Scientist: The starting design is a nanobody against the JetD C-terminal domain-containing protein of the bacterial Wadjet system, with each chain numbered sequentially.

The target sequence is MVIFGRGYHFEHWKNCTWLQKVDLRYWGDLDTHGFRILDQFRMIFPHTTSFLMDRNTLMQHEISWGDEPKPTTVELARLTPDEAVLYDDLRFNRIRRNLRLEQEFIRFGKIEEAVACI

The starting nanobody is QVQLVESGGGLVQPGGSLRLSCAASGFTSSIFAMGWYRQAPGKQRELVARFYTKYPPYYADSVKGRFTISGDNAKNTVYLQMNSLKPEDTAVYYCNARAASRSNPGSIDKYWGQGTQVTVSS

Backbone model:
Amino acid sequence: MVIFGRGYHFEHWKNCTWLQKVDLRYWGDLDTHGFRILDQFRMIFPHTTSFLMDRNTLMQHEISWGDEPKPTTVELARLTPDEAVLYDDLRFNRIRRNLRLEQEFIRFGKIEEAVACI
Amino acid sequence: QVQLVESGGGLVQPGGSLRLSCAASGFTSSIFAMGWYRQAPGKQRELVARFYTKYPPYYADSVKGRFTISGDNAKNTVYLQMNSLKPEDTAVYYCNARAASRSNPGSIDKYWGQGTQVTVSS
Repeated sequence: MVIFGRGYHFEHWKNCTWLQKVDLRYWGDLDTHGFRILDQFRMIFPHTTSFLMDRNTLMQHEISWGDEPKPTTVELARLTPDEAVLYDDLRFNRIRRNLRLEQEFIRFGKIEEAVACI
Repeated sequence: QVQLVESGGGLVQPGGSLRLSCAASGFTSSIFAMGWYRQAPGKQRELVARFYTKYPPYYADSVKGRFTISGDNAKNTVYLQMNSLKPEDTAVYYCNARAASRSNPGSIDKYWGQGTQVTVSS
């Protein structure tokens, strides 16, 4: 199951026992707040995997790069090693200042395989 | 038991050099980043430099061109070469290590050393 978007009120989801038993994939923007939301989602569902929030996806869409309005630098613990390094690249401006890739600019061919149902 | 052991701190004159070392032991999972933070009295701890296993290092703007971080993941050791030291570099320097969590693949574990004092004074 793929979870789309920005900020949810995840408090309502913590009592849903069937969500603990399914493969969860989170897909947000490739920016600092996207990883912050992923971290928050993993607080409730530790088994969640990120979807199209990786370095290859970021680098393959350079023409669609934009600026994140208010990036954060807070430390996040609920990231995989590869996610944590990419988050460092974004929050420390290692690639470009305030770098973001909004999920809406990712090619639809990759999305169709993952959009199953809710 | 996970341990981070720092060494190489001390007193140095402005313009001088020091080399910090941090050796990590007792890890059962892969360390993917090691780095140095510093904290001056009355200030917040700040990231100085970070070494990554697969990527170029990070440096804070205040130390770029003066400090060099290097390391060897196989030895779980990181070094900070500090050149052209200034009084503003006076702080306790803390080694930090980040490793993949063994129990939860969606998490990282962070570890801190005890700190080593660096004092730059004429």

How does it sit?

Colleague: These structures and binding effects are all computed rather than measured, so they may be mistaken. The nanobody covers a target helix and the neighbouring loops. Its F32 rests on the helix at P81, A84 and V85, while its R50, Y52 and R98 converge on the target's D88. Its L47 and Y58 lie against the target's F92. CDR3 runs along a target loop, with backbone hydrogen bonds from G106 to the target's L79 and from I108 to its A77. The binder's K110 forms a salt bridge with the target's E75.

Scientist: What does the replacement S107D do in CDR3?

Colleague: It is predicted to be strongly damaging. The serine only grazes the target's A77, R78 and L79, yet with aspartate the complex cannot be placed reliably. Those faint contacts don't explain the loss.

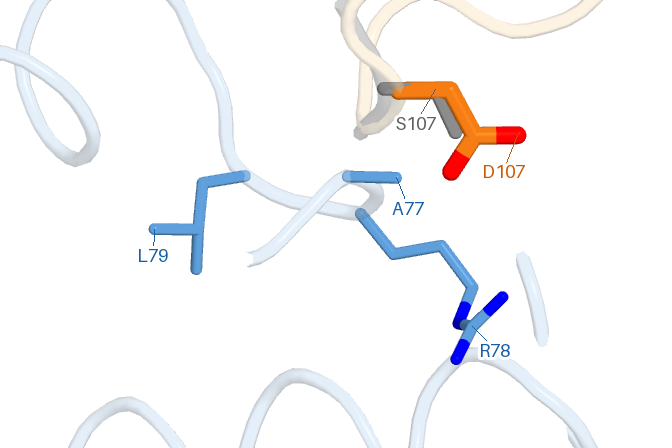
S107D beside target residues A77, R78 and L79, with the old side chain gray, the new one orange and the target's residues blue. Each close-up shows one of several predicted models, with close polar atoms joined by dashes; the text goes by what most predictions agree on, which may be fewer bonds.

Scientist: And I108V, next door?

Colleague: That too is predicted to be very damaging. Besides its backbone bond, the isoleucine nestles against the target's A77, P81 and A84. Valine is just one carbon shorter but yields no dependable pose, perhaps because it fits this nonpolar patch less well.

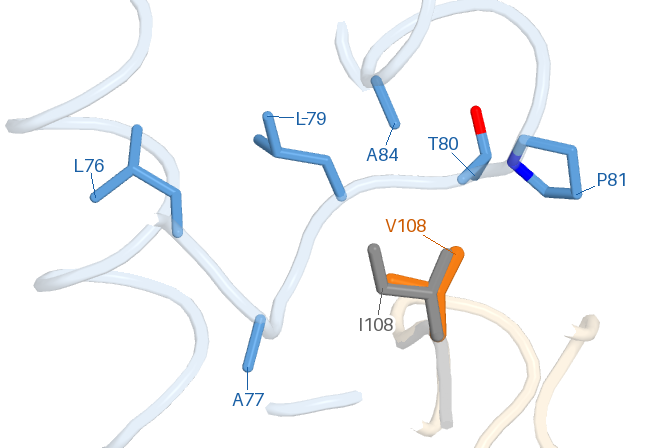
I108V with the target's A77, L79, P81 and A84.

Scientist: How does Y52S fare in CDR2?

Colleague: The prediction is heavily damaging. The tyrosine lies on the target's V85 and hydrogen-bonds to its D88, and the serine design finds no settled position. Serine has a hydroxyl too, but probably lacks the reach to do both jobs.

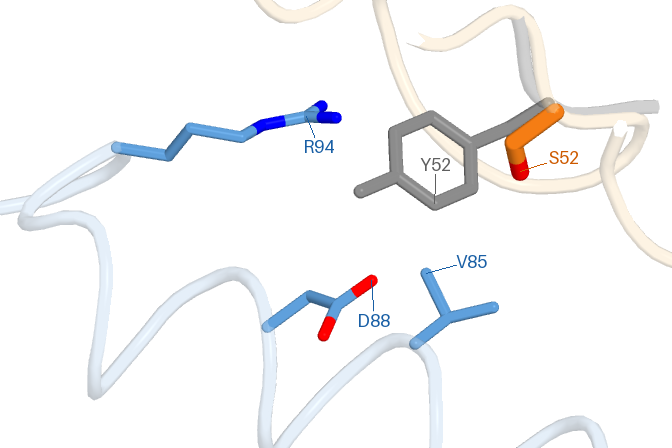
Y52S laid onto the earlier design's pose, near the target's V85, D88 and R94.

Scientist: What about S107V?

Colleague: It is predicted to be severely damaging. Serine's light touch on the target's A77 to L79 gives way to an uncertain pose. A nonpolar side chain does no better here than a charged one.

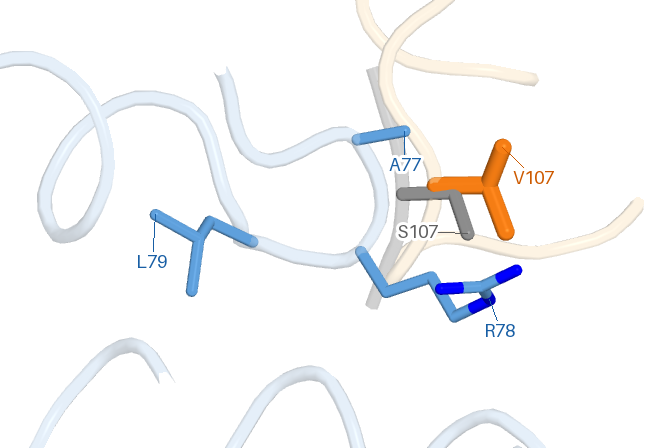
S107V next to the target's A77, R78 and L79.

Scientist: What happens with R98G in CDR3?

Colleague: This is predicted to be damaging. The arginine forms a salt bridge with the target's D88, although it also sits near the positive R91. Glycine holds no lasting contact. The binder's P56 loses its backbone bond to the target's R94, and I108 leaves the target's A84. The binder's K110 gains a bond to the target's L76 backbone but comes near R91 itself. The salt bridge seems worth the nearby repulsion.

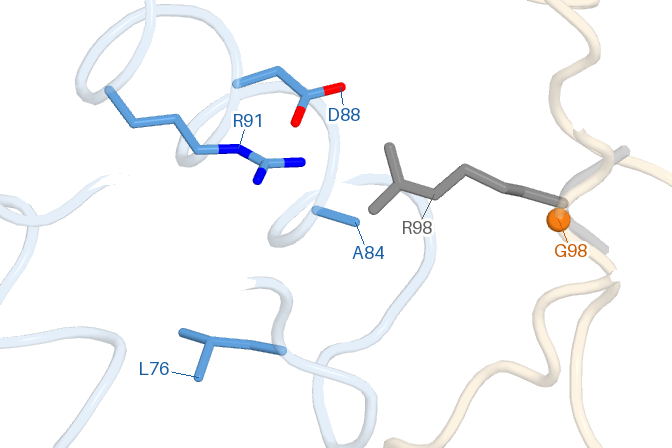
R98G among the target's L76, A84, D88 and R91.

Scientist: And Y52L?

Colleague: Leucine is predicted to be highly damaging, leaving no trustworthy pose. It could in principle cover the target's V85, but it cannot hydrogen-bond to D88. Together with the serine result, this suggests the position needs both the ring and the hydroxyl.

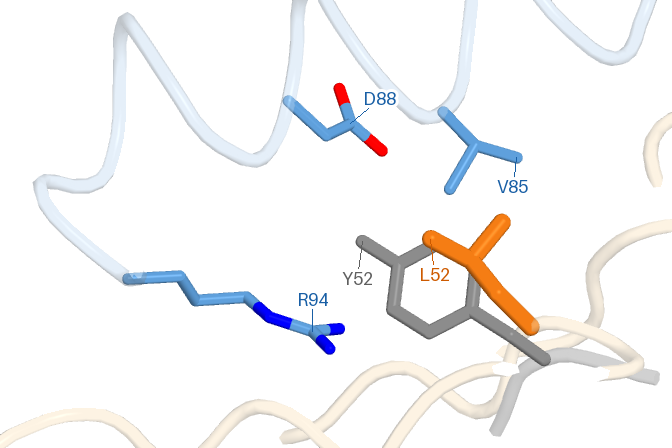
Y52L on the earlier design's pose, with the target's V85, D88 and R94.

Scientist: What does F32Y do in CDR1?

Colleague: It is predicted to be strongly damaging. The phenylalanine sits on the target's P81, A84 and V85, and with tyrosine the placement becomes unreliable. None of those side chains can hydrogen-bond, so the added hydroxyl may be crowded or buried without a partner.

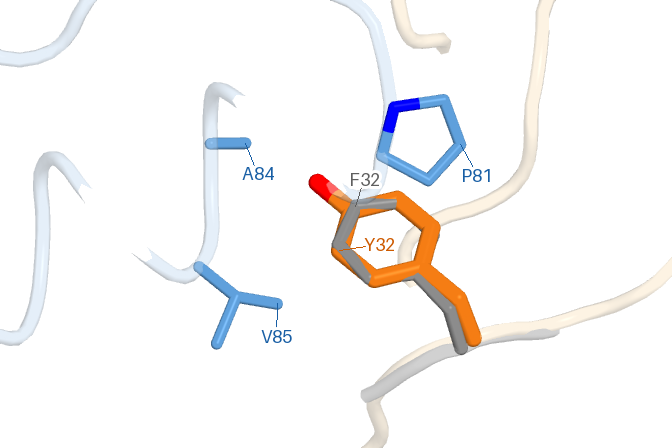
F32Y facing the target's P81, A84 and V85.

Scientist: How about R98V?

Colleague: Valine is predicted to be very damaging, more so than glycine, and gives no credible pose. Neither can form the salt bridge to the target's D88. The contacts don't show why valine costs more.

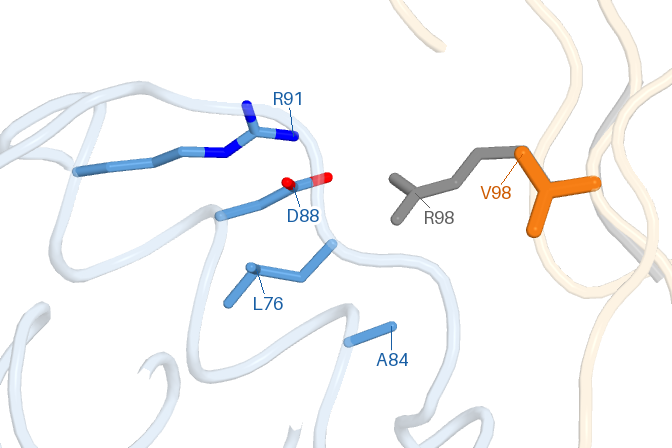
R98V laid onto the earlier design's pose, near the target's L76, A84, D88 and R91.

Scientist: What comes of P57Y+G106D+I108W+K110Y, across CDR2 and CDR3?

Colleague: The combination is predicted to be severely damaging, with no clear docking position. It alters a proline that brushes the target's R94, both residues that bond to the backbone at the target's L79 and A77, and the lysine paired with its E75. No single replacement can be blamed from this design.

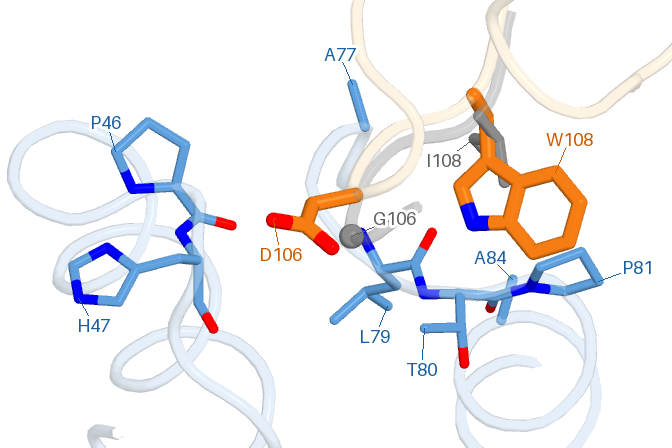
I108W and G106D on the earlier design's pose, with the target's P46, H47, A77, L79, P81 and A84.

Scientist: And P57Y alone?

Colleague: It is predicted to be damaging, though less so than the combination. The proline has little contact with the target's R94, yet the pose is uncertain without it. Its rigid ring may help shape CDR2.

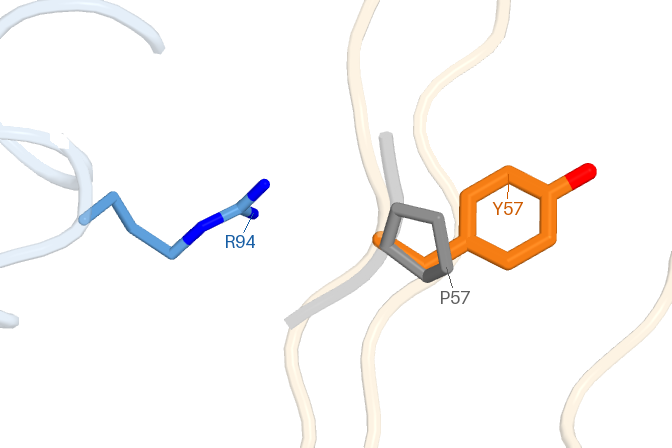
P57Y beside the target's R94.

Scientist: What about P105H in CDR3?

Colleague: The prediction is damaging here as well. This proline only skims the target's T80, and the histidine design has no reliable placement. Again, loop shape is a plausible cause that the contacts cannot confirm.

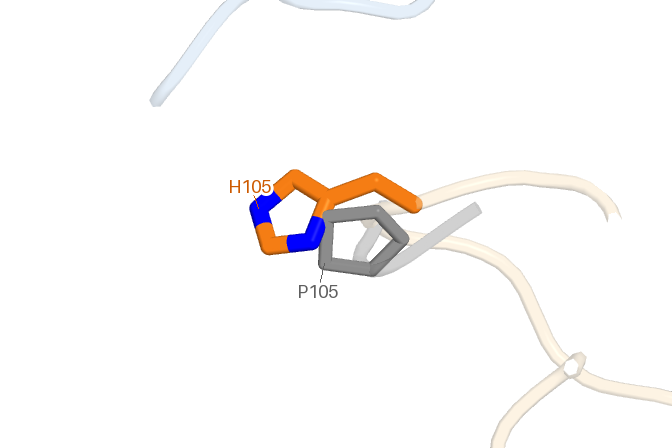
P105H, with no target residue close enough to be drawn.

Scientist: How does S107G do?

Colleague: It is predicted to be heavily damaging, and the pose is again in doubt. Since aspartate, valine and glycine all fare badly, excess bulk cannot be the whole story. Serine may hold this stretch in shape against the target's A77 to L79.

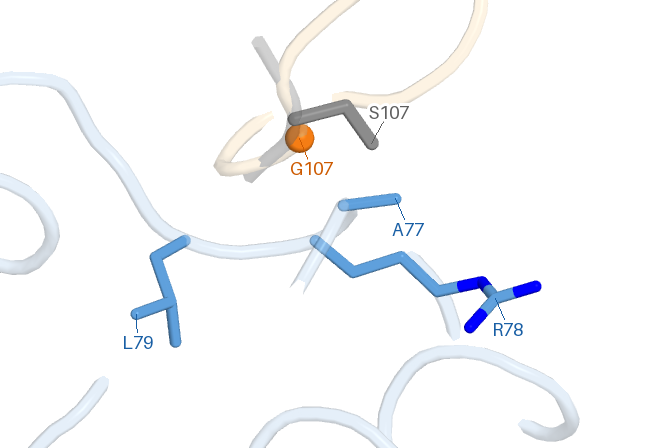
S107G alongside the target's A77, R78 and L79.

Scientist: And G106N?

Colleague: This replacement is predicted to be advantageous, and it enters the working design. Glycine offers only its backbone bond to the target's L79. Asparagine keeps that, leans against the target's R42 and hydrogen-bonds to the backbone of its P46 and T48. A neutral amide can donate and accept hydrogen bonds, which probably suits the exposed backbone of this additional loop.

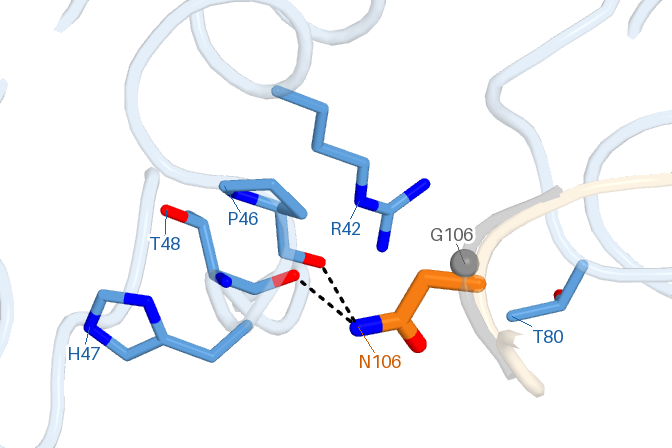
G106N with the target's R42, P46, H47, T48 and T80.

Scientist: From there, what does Y58E do in CDR2?

Colleague: It is predicted to be tolerated, with no real change, and is not carried forward. The tyrosine touches the target's F92 and R94, whereas glutamate touches only R94, without a salt bridge. The binder's L47 also comes off F92. The aromatic ring appears dispensable.

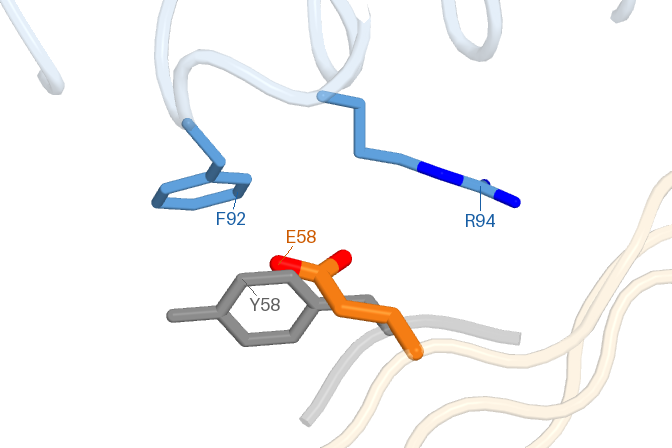
Y58E near the target's F92 and R94.

Scientist: What about P56A in the same loop?

Colleague: Alanine is predicted to be tolerated, making little difference, so the working design keeps proline. The hydrogen bond to the target's R94 comes from the binder's backbone and survives the swap, which likely explains the indifference.

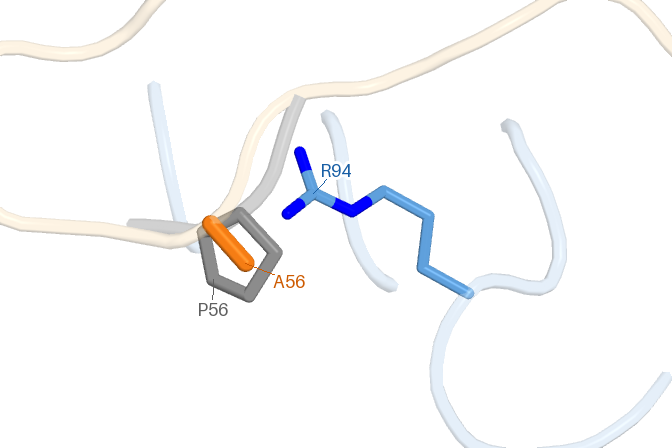
P56A next to the target's R94.

Scientist: And I108S?

Colleague: That is predicted to be damaging. In the working design, isoleucine makes backbone bonds with the target's A77 and L79 and presses against A77 and P81. Serine keeps the bonds and adds another to the L79 backbone, but gives up the packing. The binder's A100 also leaves the target's P81, and its R98 and K110 lose their salt bridges to D88 and E75. An extra hydrogen bond apparently cannot stand in for the nonpolar fit.

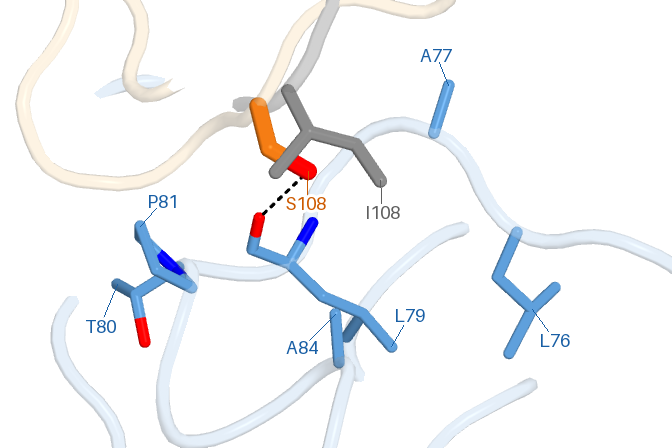
I108S with the target's A77, L79, P81 and A84.

Scientist: How does Y58N fare?

Colleague: It is predicted to be advantageous and joins G106N in the working design. Asparagine retains tyrosine's contacts with the target's F92 and R94, adds one with D88 and hydrogen-bonds to D89. Its amide can donate a bond to that aspartate, as glutamate normally cannot, which may explain the difference. The binder's K64 also gains a bond to the F92 backbone. Its P56 trades the bond to R94 for packing, and its I108 shifts from the target's A77 and P81 onto L79.

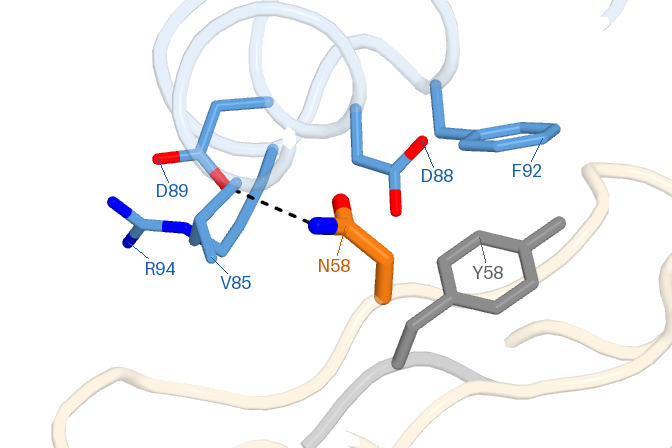
Y58N among the target's V85, D88, D89, F92 and R94.

Scientist: What about K54D+Y55N+R102P+I108F, spanning CDR2 and CDR3?

Colleague: Together they are predicted to be advantageous, and all enter the working design. The binder's K54 and Y55 give up a salt bridge and a hydrogen bond to the target's D82, and D54 makes no persistent contact. The new N55 still touches the target's V85 and hydrogen-bonds to its R55 and D89, where tyrosine only rested on R55 and V85. Position 102 has no regular contact before or after. The binder's F108 lies on the target's A77 and A84, replacing isoleucine's packing on L79 and backbone bond to A77.

Elsewhere, the binder's F32, A100 and K110 lose their contacts with the target's A84, P81 and E75, respectively. The new amide bonds and the ring's fit may outweigh these losses, but no replacement can be credited alone.

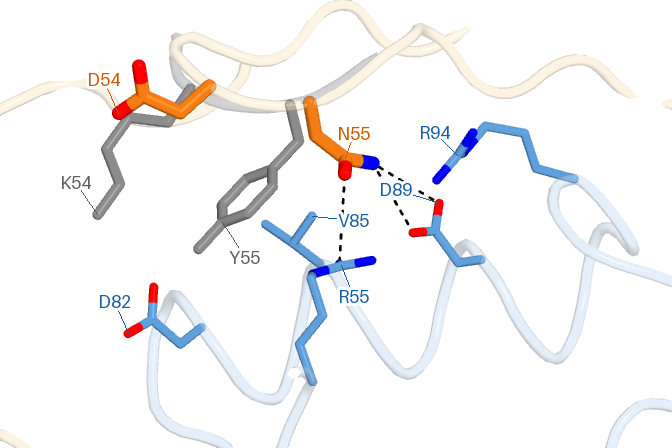
Y55N and K54D with the target's R55, D82, V85, D89 and R94.

Scientist: And N106P?

Colleague: Proline is predicted to be strongly damaging, with no dependable pose, and is not kept. It lacks the side-chain amide that lets asparagine bond to the target's P46 and T48 beside R42. It also has no backbone NH and restricts the chain, which could disrupt the pairing with the target's L79 that both glycine and asparagine allow.

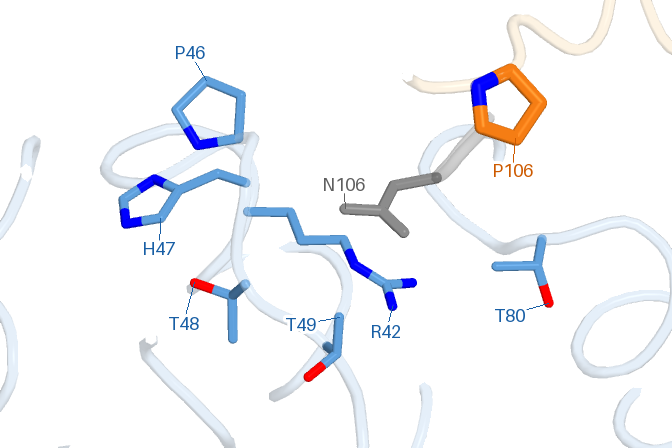
N106P laid onto the earlier design's pose, near the target's R42, P46, H47, T48 and T80.

Scientist: Which design comes out best overall?

Colleague: The one carrying K54D+Y55N+Y58N+R102P+G106N+I108F. It is predicted to bind far better than the start, and its interface is modelled with confidence. In it, the binder's Y37 and R98 both engage the target's E75, and S107 hydrogen-bonds to the target's A77 backbone.

Its sequence is QVQLVESGGGLVQPGGSLRLSCAASGFTSSIFAMGWYRQAPGKQRELVARFYTDNPPNYADSVKGRFTISGDNAKNTVYLQMNSLKPEDTAVYYCNARAASPSNPNSFDKYWGQGTQVTVSS

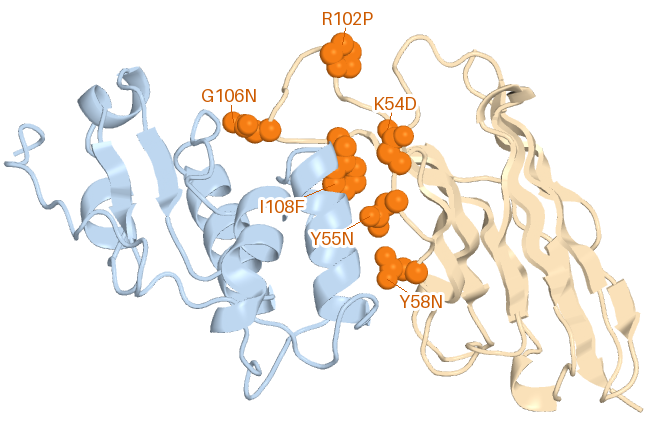
The whole final complex, with the target pale blue, the binder pale orange and the side chains that differ from the start as orange spheres.

Scientist: So what does this target want from a binder?

Colleague: Along the target helix, the predictions favor phenylalanine at binder position 32 over P81 and V85, and tyrosine at 52 to span V85 and D88. They favor arginine at 98 for the salt bridge to D88, which the untested R50 shares. Small neutral amides do well against polar groups: asparagine at 58 for the target's D89, and at 106 for its P46 and T48 backbone. Asparagine at 55 and phenylalanine at 108 also appear suitable, though only tested as part of a group. Position 108 seems to need a sizeable, well-fitting nonpolar side chain, while 56 accepts alanine.

The predictions argue against shrinking the binder's 52, 98 or 108, adding a hydroxyl at 32, or putting proline at 106. They also favor keeping its P57, P105 and especially S107, which hardly touch the target at the start yet are costly to replace.